Engineer: The site on the bacterial ribonuclease VapC sets exposed hydrophobic side chains beside a cluster of acidic ones, so a binder faces both a greasy surface and concentrated negative charge. We start from a 76-residue minibinder with three helices.

Target sequence: MRYIFDSYAFLTLLGNEGGAGRIAEILMDAEKGNAEVYITIVNYGEVLYILERERGLSAASQTIAVLDQLPIRVIDADRILTFAAAHIKALHTISYADAFVVALAQMKKGVVITGDPEFQKVTDIVNVEWIQSS

Starting binder: MSDEKKERKESAKLLIELLARILKRAPPSMRPQIMALIQLWMDAAREGGDESGRDDRFHYRRAYRRARRRDRRRDQ

A model of the two together, with the target as the first chain:
């Protein structure tokens, strides 16, 4: 199974908030070689700047170094991915960052993992697994 | 213990187990940073019972929503 994380999913993991258990299961499956997990460099950068705003540069840098060790593939925003995301942004009223998530999910034929209700706007073009808080 | 507190403890155990597996394969220089992330998750699991009861905990979902409000203003 191929999973696409957005920034919401990653931040849920960091805070151990509702749905973090499901994210941990997915990452354990990936660690064991039974799943693939992806995030775009754009969404990973969103995690980084939020961390820097909230915790400062030093803490953000330390946290990213650990996140780099997780069984998650960070996908560069090359021309193909960027043009796919731009097309989605042109047709759907979602953020540009969310358009990258959707584009990658289409390219990987994967499932978006999120709790951000903005993705309700695109459930006709990608599969979404919603993280629920308890 | 409430169902929410039980769920948070169970997810923390899974997250710590994941990091323990990563520790075995990560460079030794990463050990302090990995332990810091474990401590962050342990602190989040202990919210409300740890200190004075003030809102000193870090809320990543609130930070996400703040960031997205700023982006929407620029997009509009």
């Amino acid at each position: 199974m191929r999973y696409i994380f957005d920034s919401y999913a990653f931040l849920t993991l960091l805070g151990n908030e509702g749905g973090a258990g499901r994210i941990a299961e997915i990452l354990m499956d990936a660690e064991k070689g039974n799943a693939e997990v992806y995030i775009t460099i754009v969404n990973y950068g969103e995690v980084l700047y939020i961390l820097e705003r909230e915790r400062g540069l030093s803490a953000a840098s330390q946290t990213i170094a650990v996140l780099d060790q997780l069984p998650i593939r960070v996908i560069d925003a090359d021309r193909i991915l960027t043009f796919a995301a731009a097309h989605i942004k042109a047709l759907h009223t979602i953020s540009y960052a969310d358009a990258f998530v959707v584009a990658l999910a289409q390219m990987k034929k994967g499932v978006v993992i999120t709790g951000d209700p903005e993705f309700q706007k695109v459930t006709d073009i990608v599969n979404v697994e919603w993280i629920q808080s308890s | 213990m409430s169902d929410e507190k039980k769920e948070r403890k169970e997810s923390a155990k899974l997250l710590i187990e994941l990091l323990a597996r990563i520790l075995k394969r990560a460079p030794p220089s990463m050990r302090p940073q990995i332990m810091a992330l474990i401590q962050l998750w342990m602190d989040a699991a202990r919210e409300g019972g740890d200190e004075s009861g003030r809102d000193d905990r870090f809320h990543y979902r609130r930070a996400y929503r703040r960031a997205r409000r700023r982006d929407r203003r620029r997009d509009q």

Analyst: All structures and outcomes here are computed, not measured, and may be mistaken. Binder helices 1 and 2 cover a patch including target Leu13, Met28, Val66 and Leu70. Helix 3 runs past target Tyr8 and Leu11 to the acidic Glu46, Asp98 and Asp116.

Engineer: What does Q33P do in helix 2?

Analyst: The modelled interface is essentially unchanged, so the start remains the running best. Binder Gln33 grazes target Gln62 and Val66, while proline rests against Val66. Proline can strain a helix, but no net cost appears.

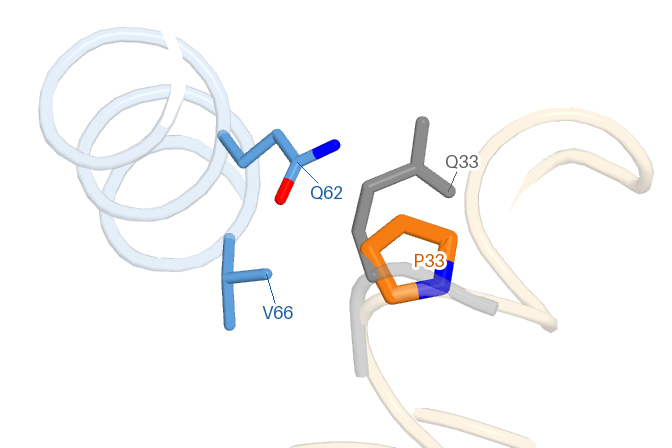
Q33P near target Gln62 and Val66, with the old side chain gray, the new one orange and target residues blue. Each close-up shows one of several predicted models, with close polar atoms joined by dashes; the description keeps to bonds found in a majority of the models.

Engineer: And W41F, further along that helix?

Analyst: The modelled interface improves, and this variant becomes the running best. Binder Trp41 lies against target Leu13 and Leu14, whereas phenylalanine meets Asn16. Binder Glu7 also gains a hydrogen bond to the backbone of target Gly19. The smaller ring may let the helices settle more comfortably.

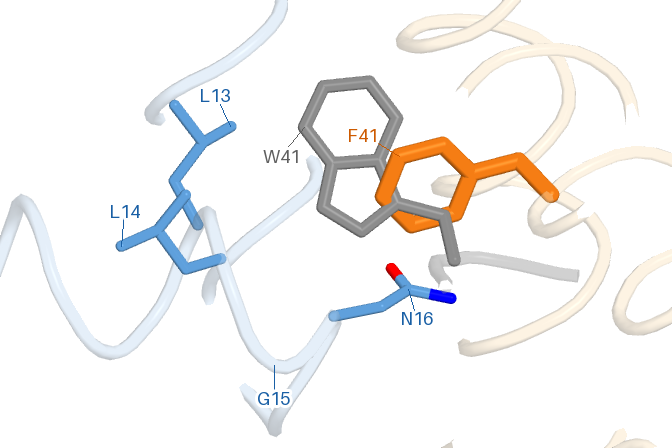
W41F with target Leu13, Leu14, Gly15 and Asn16.

Engineer: What about E17D in helix 1?

Analyst: The modelled interface holds steady, and the substitution is not kept. Aspartate preserves the charge but, being shorter, nearly loses contact with target Met28, which seems to matter little.

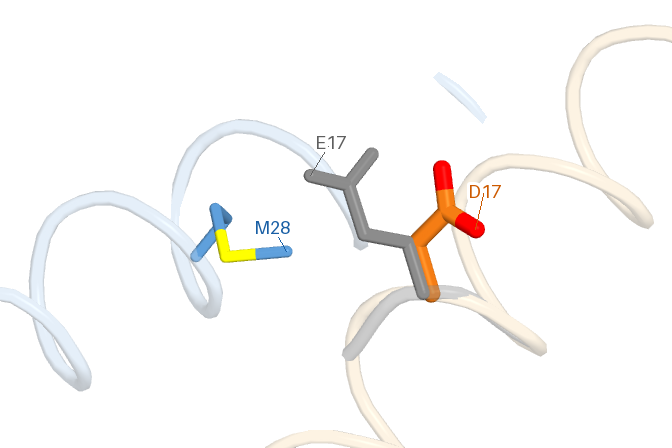
E17D beside target Met28.

Engineer: How does L14F+F58I fare, in helix 1 and the loop before helix 3?

Analyst: The modelled interface deteriorates, so both are dropped. Binder residue 14 shifts from target Gly21 to Ala24, residue 58 largely leaves target Arg55, and binder Leu18 loses target Glu31. Either substitution could be responsible.

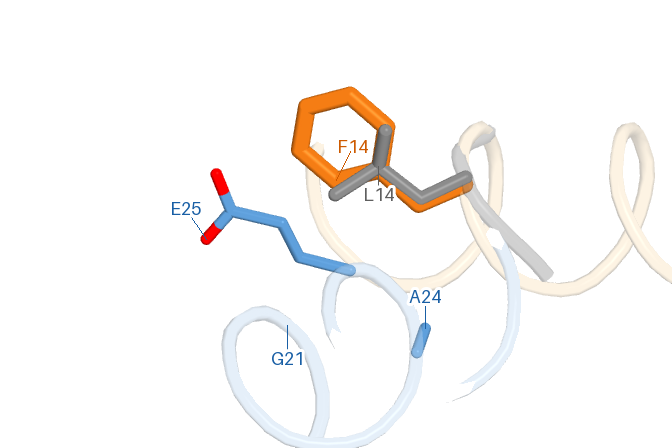
L14F with target Gly21, Ala24 and Glu25.

Engineer: What comes of Y60L+Y64F+A67R in helix 3?

Analyst: This set is discarded because the modelled interface deteriorates. Binder residue 60 loses its backbone hydrogen bond to target Glu17, and Phe64 lacks the hydroxyl that bonded to target Asp116. Binder Arg67 brings positive charge near target Arg53, and salt bridges to target Glu54 and Asp116 disappear. All are plausible costs, but none is isolated.

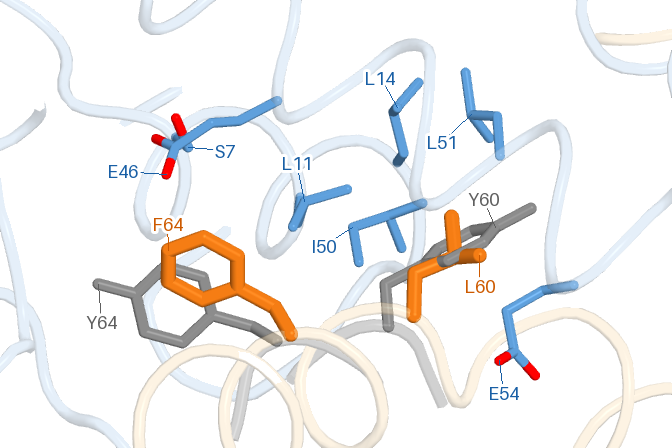
Y60L+Y64F among target Leu11, Leu14, Glu46, Ile50 and Leu51.

Engineer: And L37K+Y64R, across helices 2 and 3?

Analyst: The modelled interface is comparable, and the running best stands. Binder Arg64 forms salt bridges with target Asp6, Asp98 and Asp116, while residue 37 stays marginal. The cost of stripping water from those charges may cancel their attraction.

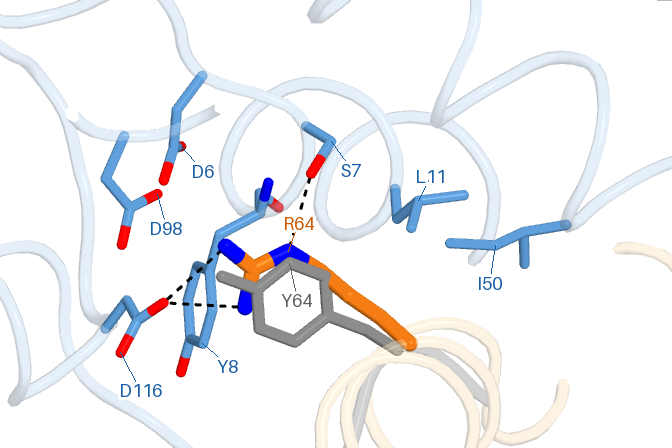
Y64R with target Asp6, Ser7, Asp98 and Asp116.

Engineer: What happens with A12H+I22R in helix 1?

Analyst: The modelled interface deteriorates sharply, with no reliable placement of the binder, and the pair is dropped. Binder Ala12 only skims target Asn16, but Ile22 sits against target Gln69 and Leu70. A charge may disrupt that packing, though the bulkier histidine could also interfere.

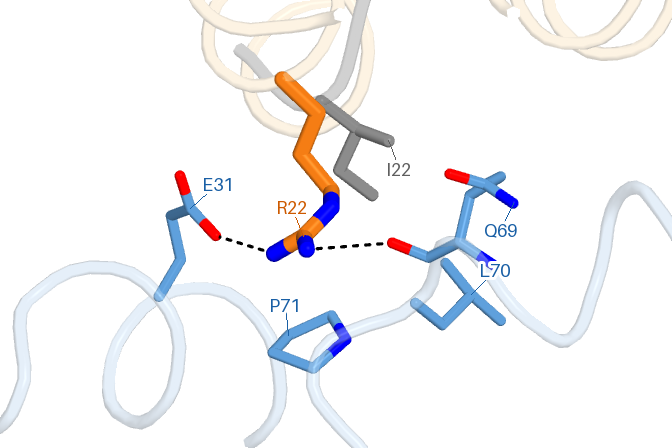
I22R near target Glu31, Gln69, Leu70 and Pro71.

Engineer: What about L14N alone?

Analyst: The modelled interface deteriorates severely, so leucine stays. Binder Leu14 covers target Gly21, which asparagine hardly reaches, and binder Glu7 loses its hydrogen bond. Glycine leaves a shallow spot on the target helix that probably suits a nonpolar side chain better than an amide.

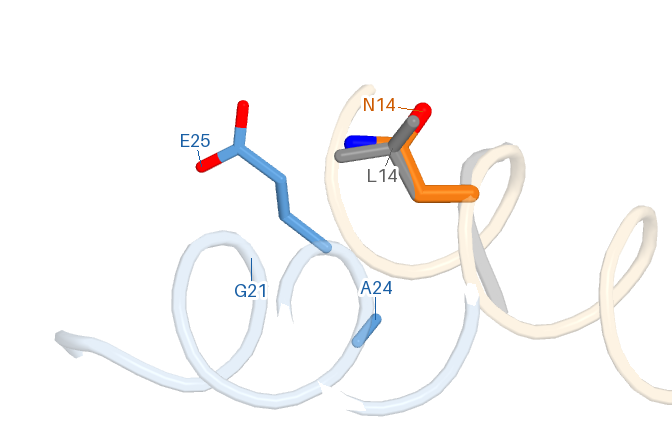
L14N beside target Gly21, Ala24 and Glu25.

Engineer: And F58Y+R61T, in the loop and helix 3?

Analyst: Little changes in the modelled interface, and neither is adopted. Binder Tyr58 drifts from target Arg55. Binder Thr61 gives up arginine's salt bridge with target Glu17, yet hydrogen-bonds to that residue and still touches target Tyr8, which may compensate.

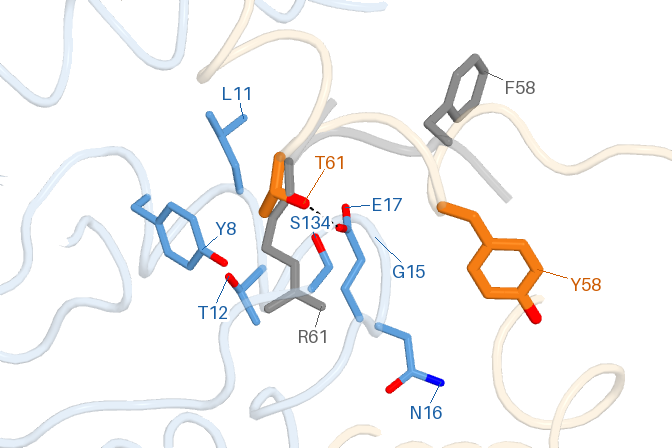
F58Y+R61T with target Tyr8, Thr12, Gly15 and Glu17.

Engineer: How about I22Y+F41L+R68L, one in each helix?

Analyst: The modelled interface deteriorates so much that no credible bound arrangement emerges, and the variant is rejected. It alters the side chains facing target Leu70 and Asn16, and removes binder Arg68's salt bridges to target Glu46, Asp98 and Asp116. Leucine seems a poor partner for those acids, but the blame cannot be divided.

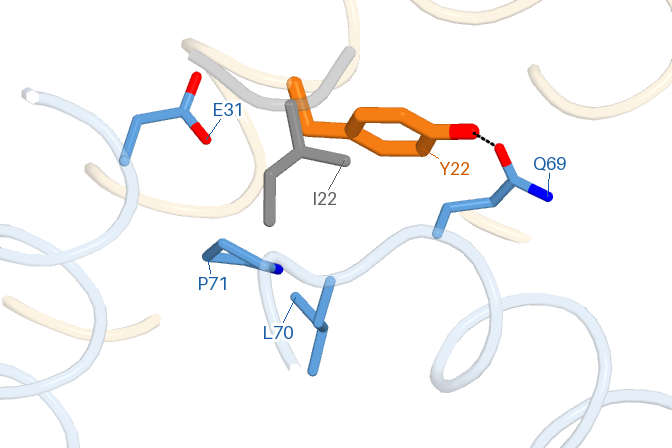
I22Y near target Glu31, Gln69, Leu70 and Pro71.

Engineer: What does L37M+A44M do in helix 2?

Analyst: It improves the modelled interface, and both carry forward. Binder Met37 settles against target Val66, which leucine only brushes, and Met44 reaches target Asn16, where alanine has no lasting contact. Long, flexible side chains plausibly close these gaps, though either could supply the gain.

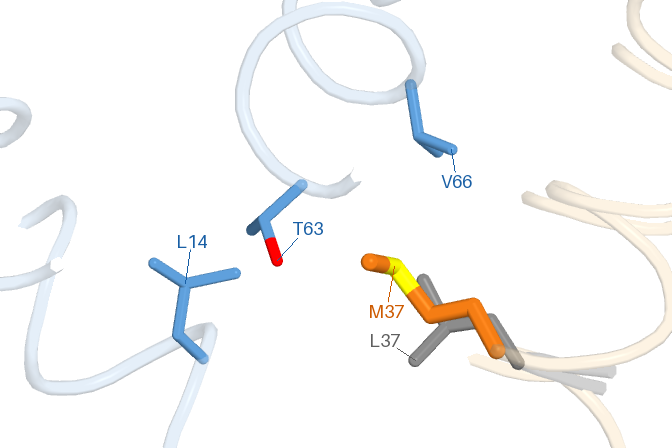
L37M with target Leu14, Thr63 and Val66.

Engineer: And E17Y+R21K+R61W, in helices 1 and 3?

Analyst: Here the modelled interface deteriorates, leaving the running best in place. Binder Tyr17 and Lys21 retain target Met28, but Lys21 misses target Glu31 and Lys32. Binder Trp61 keeps target Tyr8 while losing target Glu17. Threonine preserves bonding there, so that loss is a reasonable suspect.

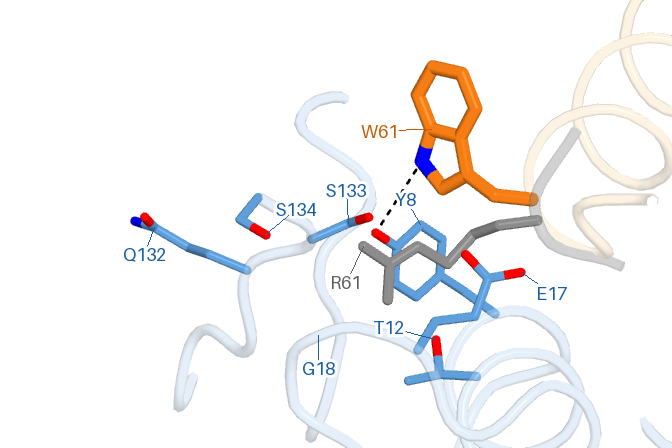
R61W with target Tyr8, Thr12, Glu17 and Gly18.

Engineer: What about D3P+L15F+Q39A, in helices 1 and 2?

Analyst: The modelled interface improves, giving a new running best. Binder Phe15 keeps target Leu13 and trades Asn16 and Ala24 for Leu70. Binder Ser11 moves its hydrogen bond from target Asn16 to the Gly21 backbone. A ring spanning two leucines is the likeliest explanation, although Pro3 and Ala39, which lack steady target contacts, could act indirectly.

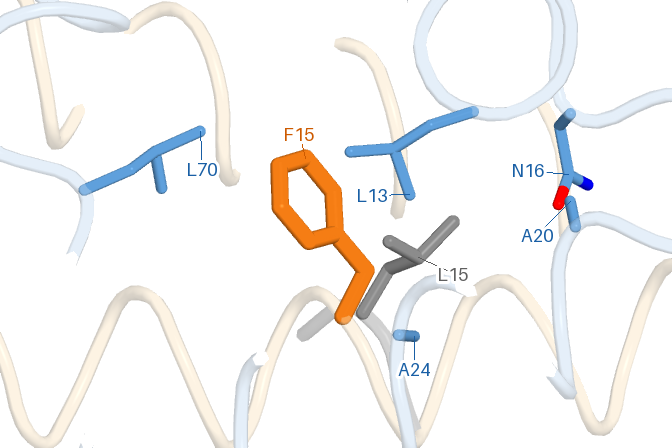
L15F among target Leu13, Asn16, Ala24 and Leu70.

Engineer: And D75P, at the end of helix 3?

Analyst: The modelled interface stays level, so aspartate remains. Its faint contact with target Lys89 vanishes with proline, and binder Asp71 gains a hydrogen bond to target Tyr49 without evident benefit.

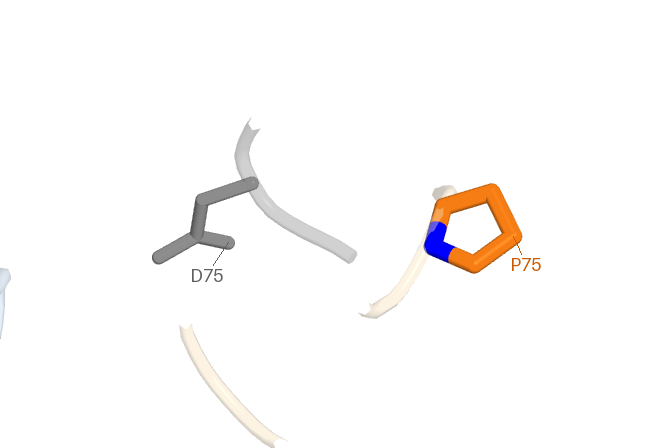
D75P, with the old binder laid onto the new pose.

Engineer: How does I34L+F58Y+D71S fare?

Analyst: It makes no clear difference to the modelled interface and is set aside. Binder Leu34 loosens from target Val66, Tyr58 retains target Arg55, and Ser71 removes a negative charge near target Glu46. Small losses and gains may offset each other.

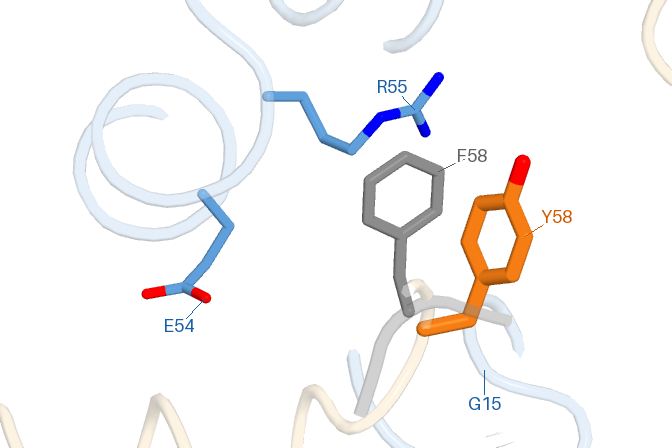
F58Y near target Gly15, Glu54 and Arg55.

Engineer: What follows from L19R+A67G, in helices 1 and 3?

Analyst: The modelled interface deteriorates greatly, with no dependable pose, so neither is kept. Binder Leu19 borders target Val66 and Leu70, and Ala67 rests on target Tyr49. Arginine may put charge into nonpolar surroundings, while glycine removes a methyl group and may loosen the helix.

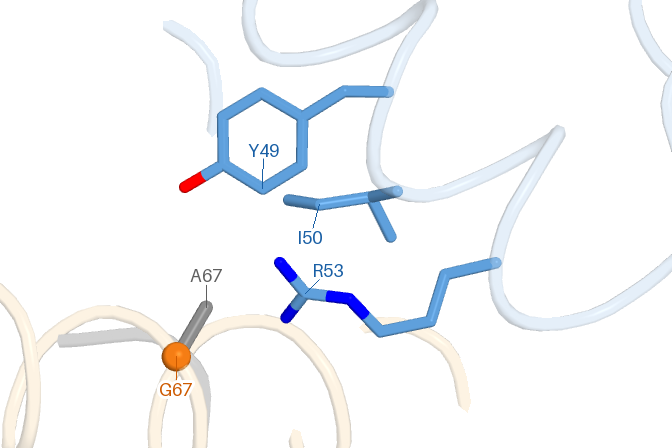
A67G with target Tyr49, Ile50 and Arg53.

Engineer: And R8K in helix 1?

Analyst: The modelled interface is much the same, and arginine stays. The hydrogen bond to target Asn16 uses the binder's backbone, so lysine makes it too.

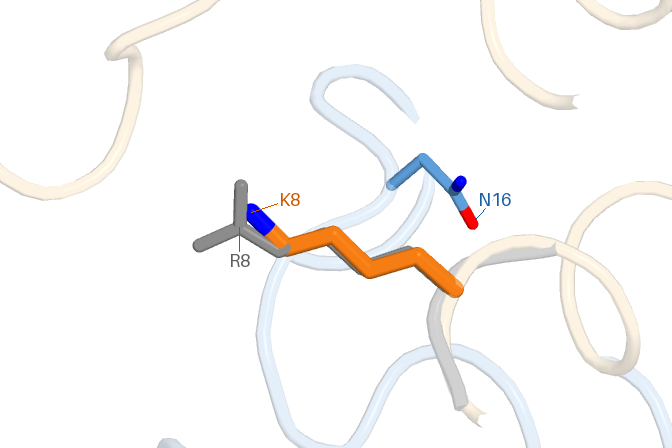
R8K beside target Asn16.

Engineer: What about R21V+R73E, in helices 1 and 3?

Analyst: The modelled interface neither improves nor deteriorates, so the running best stands. Binder Val21 escapes the like charge of target Lys32 but exchanges packing against Met28 and Lys32 for Glu31, perhaps an even trade. Binder residue 73 has no steady contact either way.

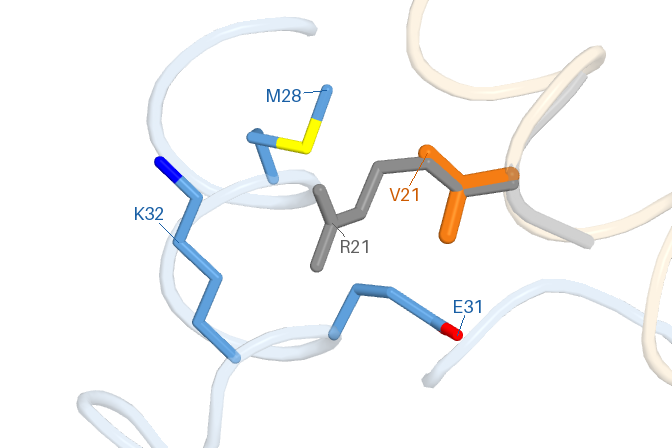
R21V with target Met28, Glu31 and Lys32.

Engineer: And R8K+P27D, which includes the loop after helix 1?

Analyst: No real change appears in the modelled interface, and the pair is not retained. Binder Lys8 keeps the backbone bond to target Asn16, while Asp27 loses only proline's glancing contact with target Gln69.

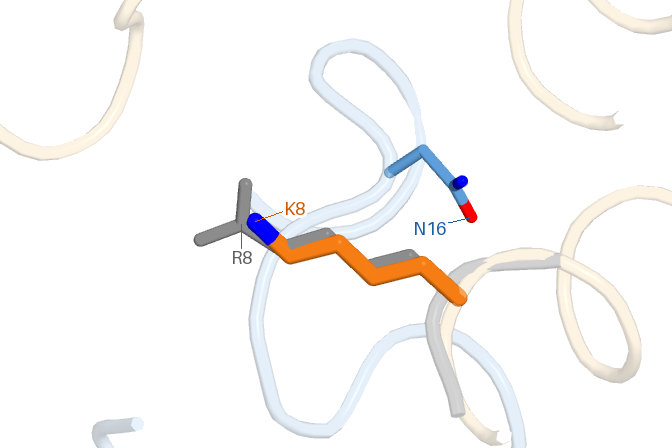
R8K next to target Asn16.

Engineer: Which design is best overall?

Analyst: The one carrying D3P+L15F+L37M+Q39A+W41F+A44M. Its modelled interface improves greatly on the start and is predicted with confidence.

Final binder: MSPEKKERKESAKLFIELLARILKRAPPSMRPQIMAMIALFMDMAREGGDESGRDDRFHYRRAYRRARRRDRRRDQ

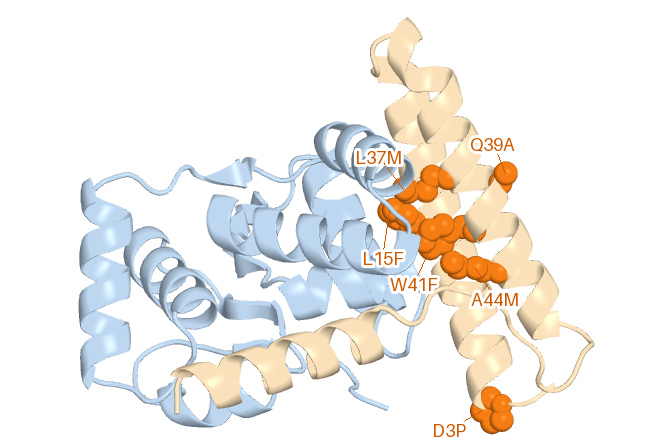
The final complex, with the target pale blue, the binder pale orange and side chains that differ from the start as orange spheres.

Engineer: What does this target want from a binder?

Analyst: The predictions favor well-fitted nonpolar side chains on helices 1 and 2. Binder Leu14 lies against the target helix around Ala24, Phe15 and Ile22 meet target Leu70, Met37 covers target Val66, and Phe41 and Met44 reach target Asn16. Single substitutions support leucine over asparagine at 14 and phenylalanine over tryptophan at 41; the rest is inferred from combined variants.

On helix 3, they favor packing combined with polar bonds: binder Tyr60 against target Leu11 and Leu51, a residue at 61 that hydrogen-bonds to target Glu17, a donor such as tyrosine or arginine at 64 for target Asp116, and Arg68 in the acidic cluster. Additional salt bridges from position 64 bring no evident gain.

They argue against a small polar residue at binder position 14 and, less certainly, against arginine at 19 or 22, tryptophan at 61, replacing Ala67 with glycine or arginine, and leaving the target's acids without polar partners.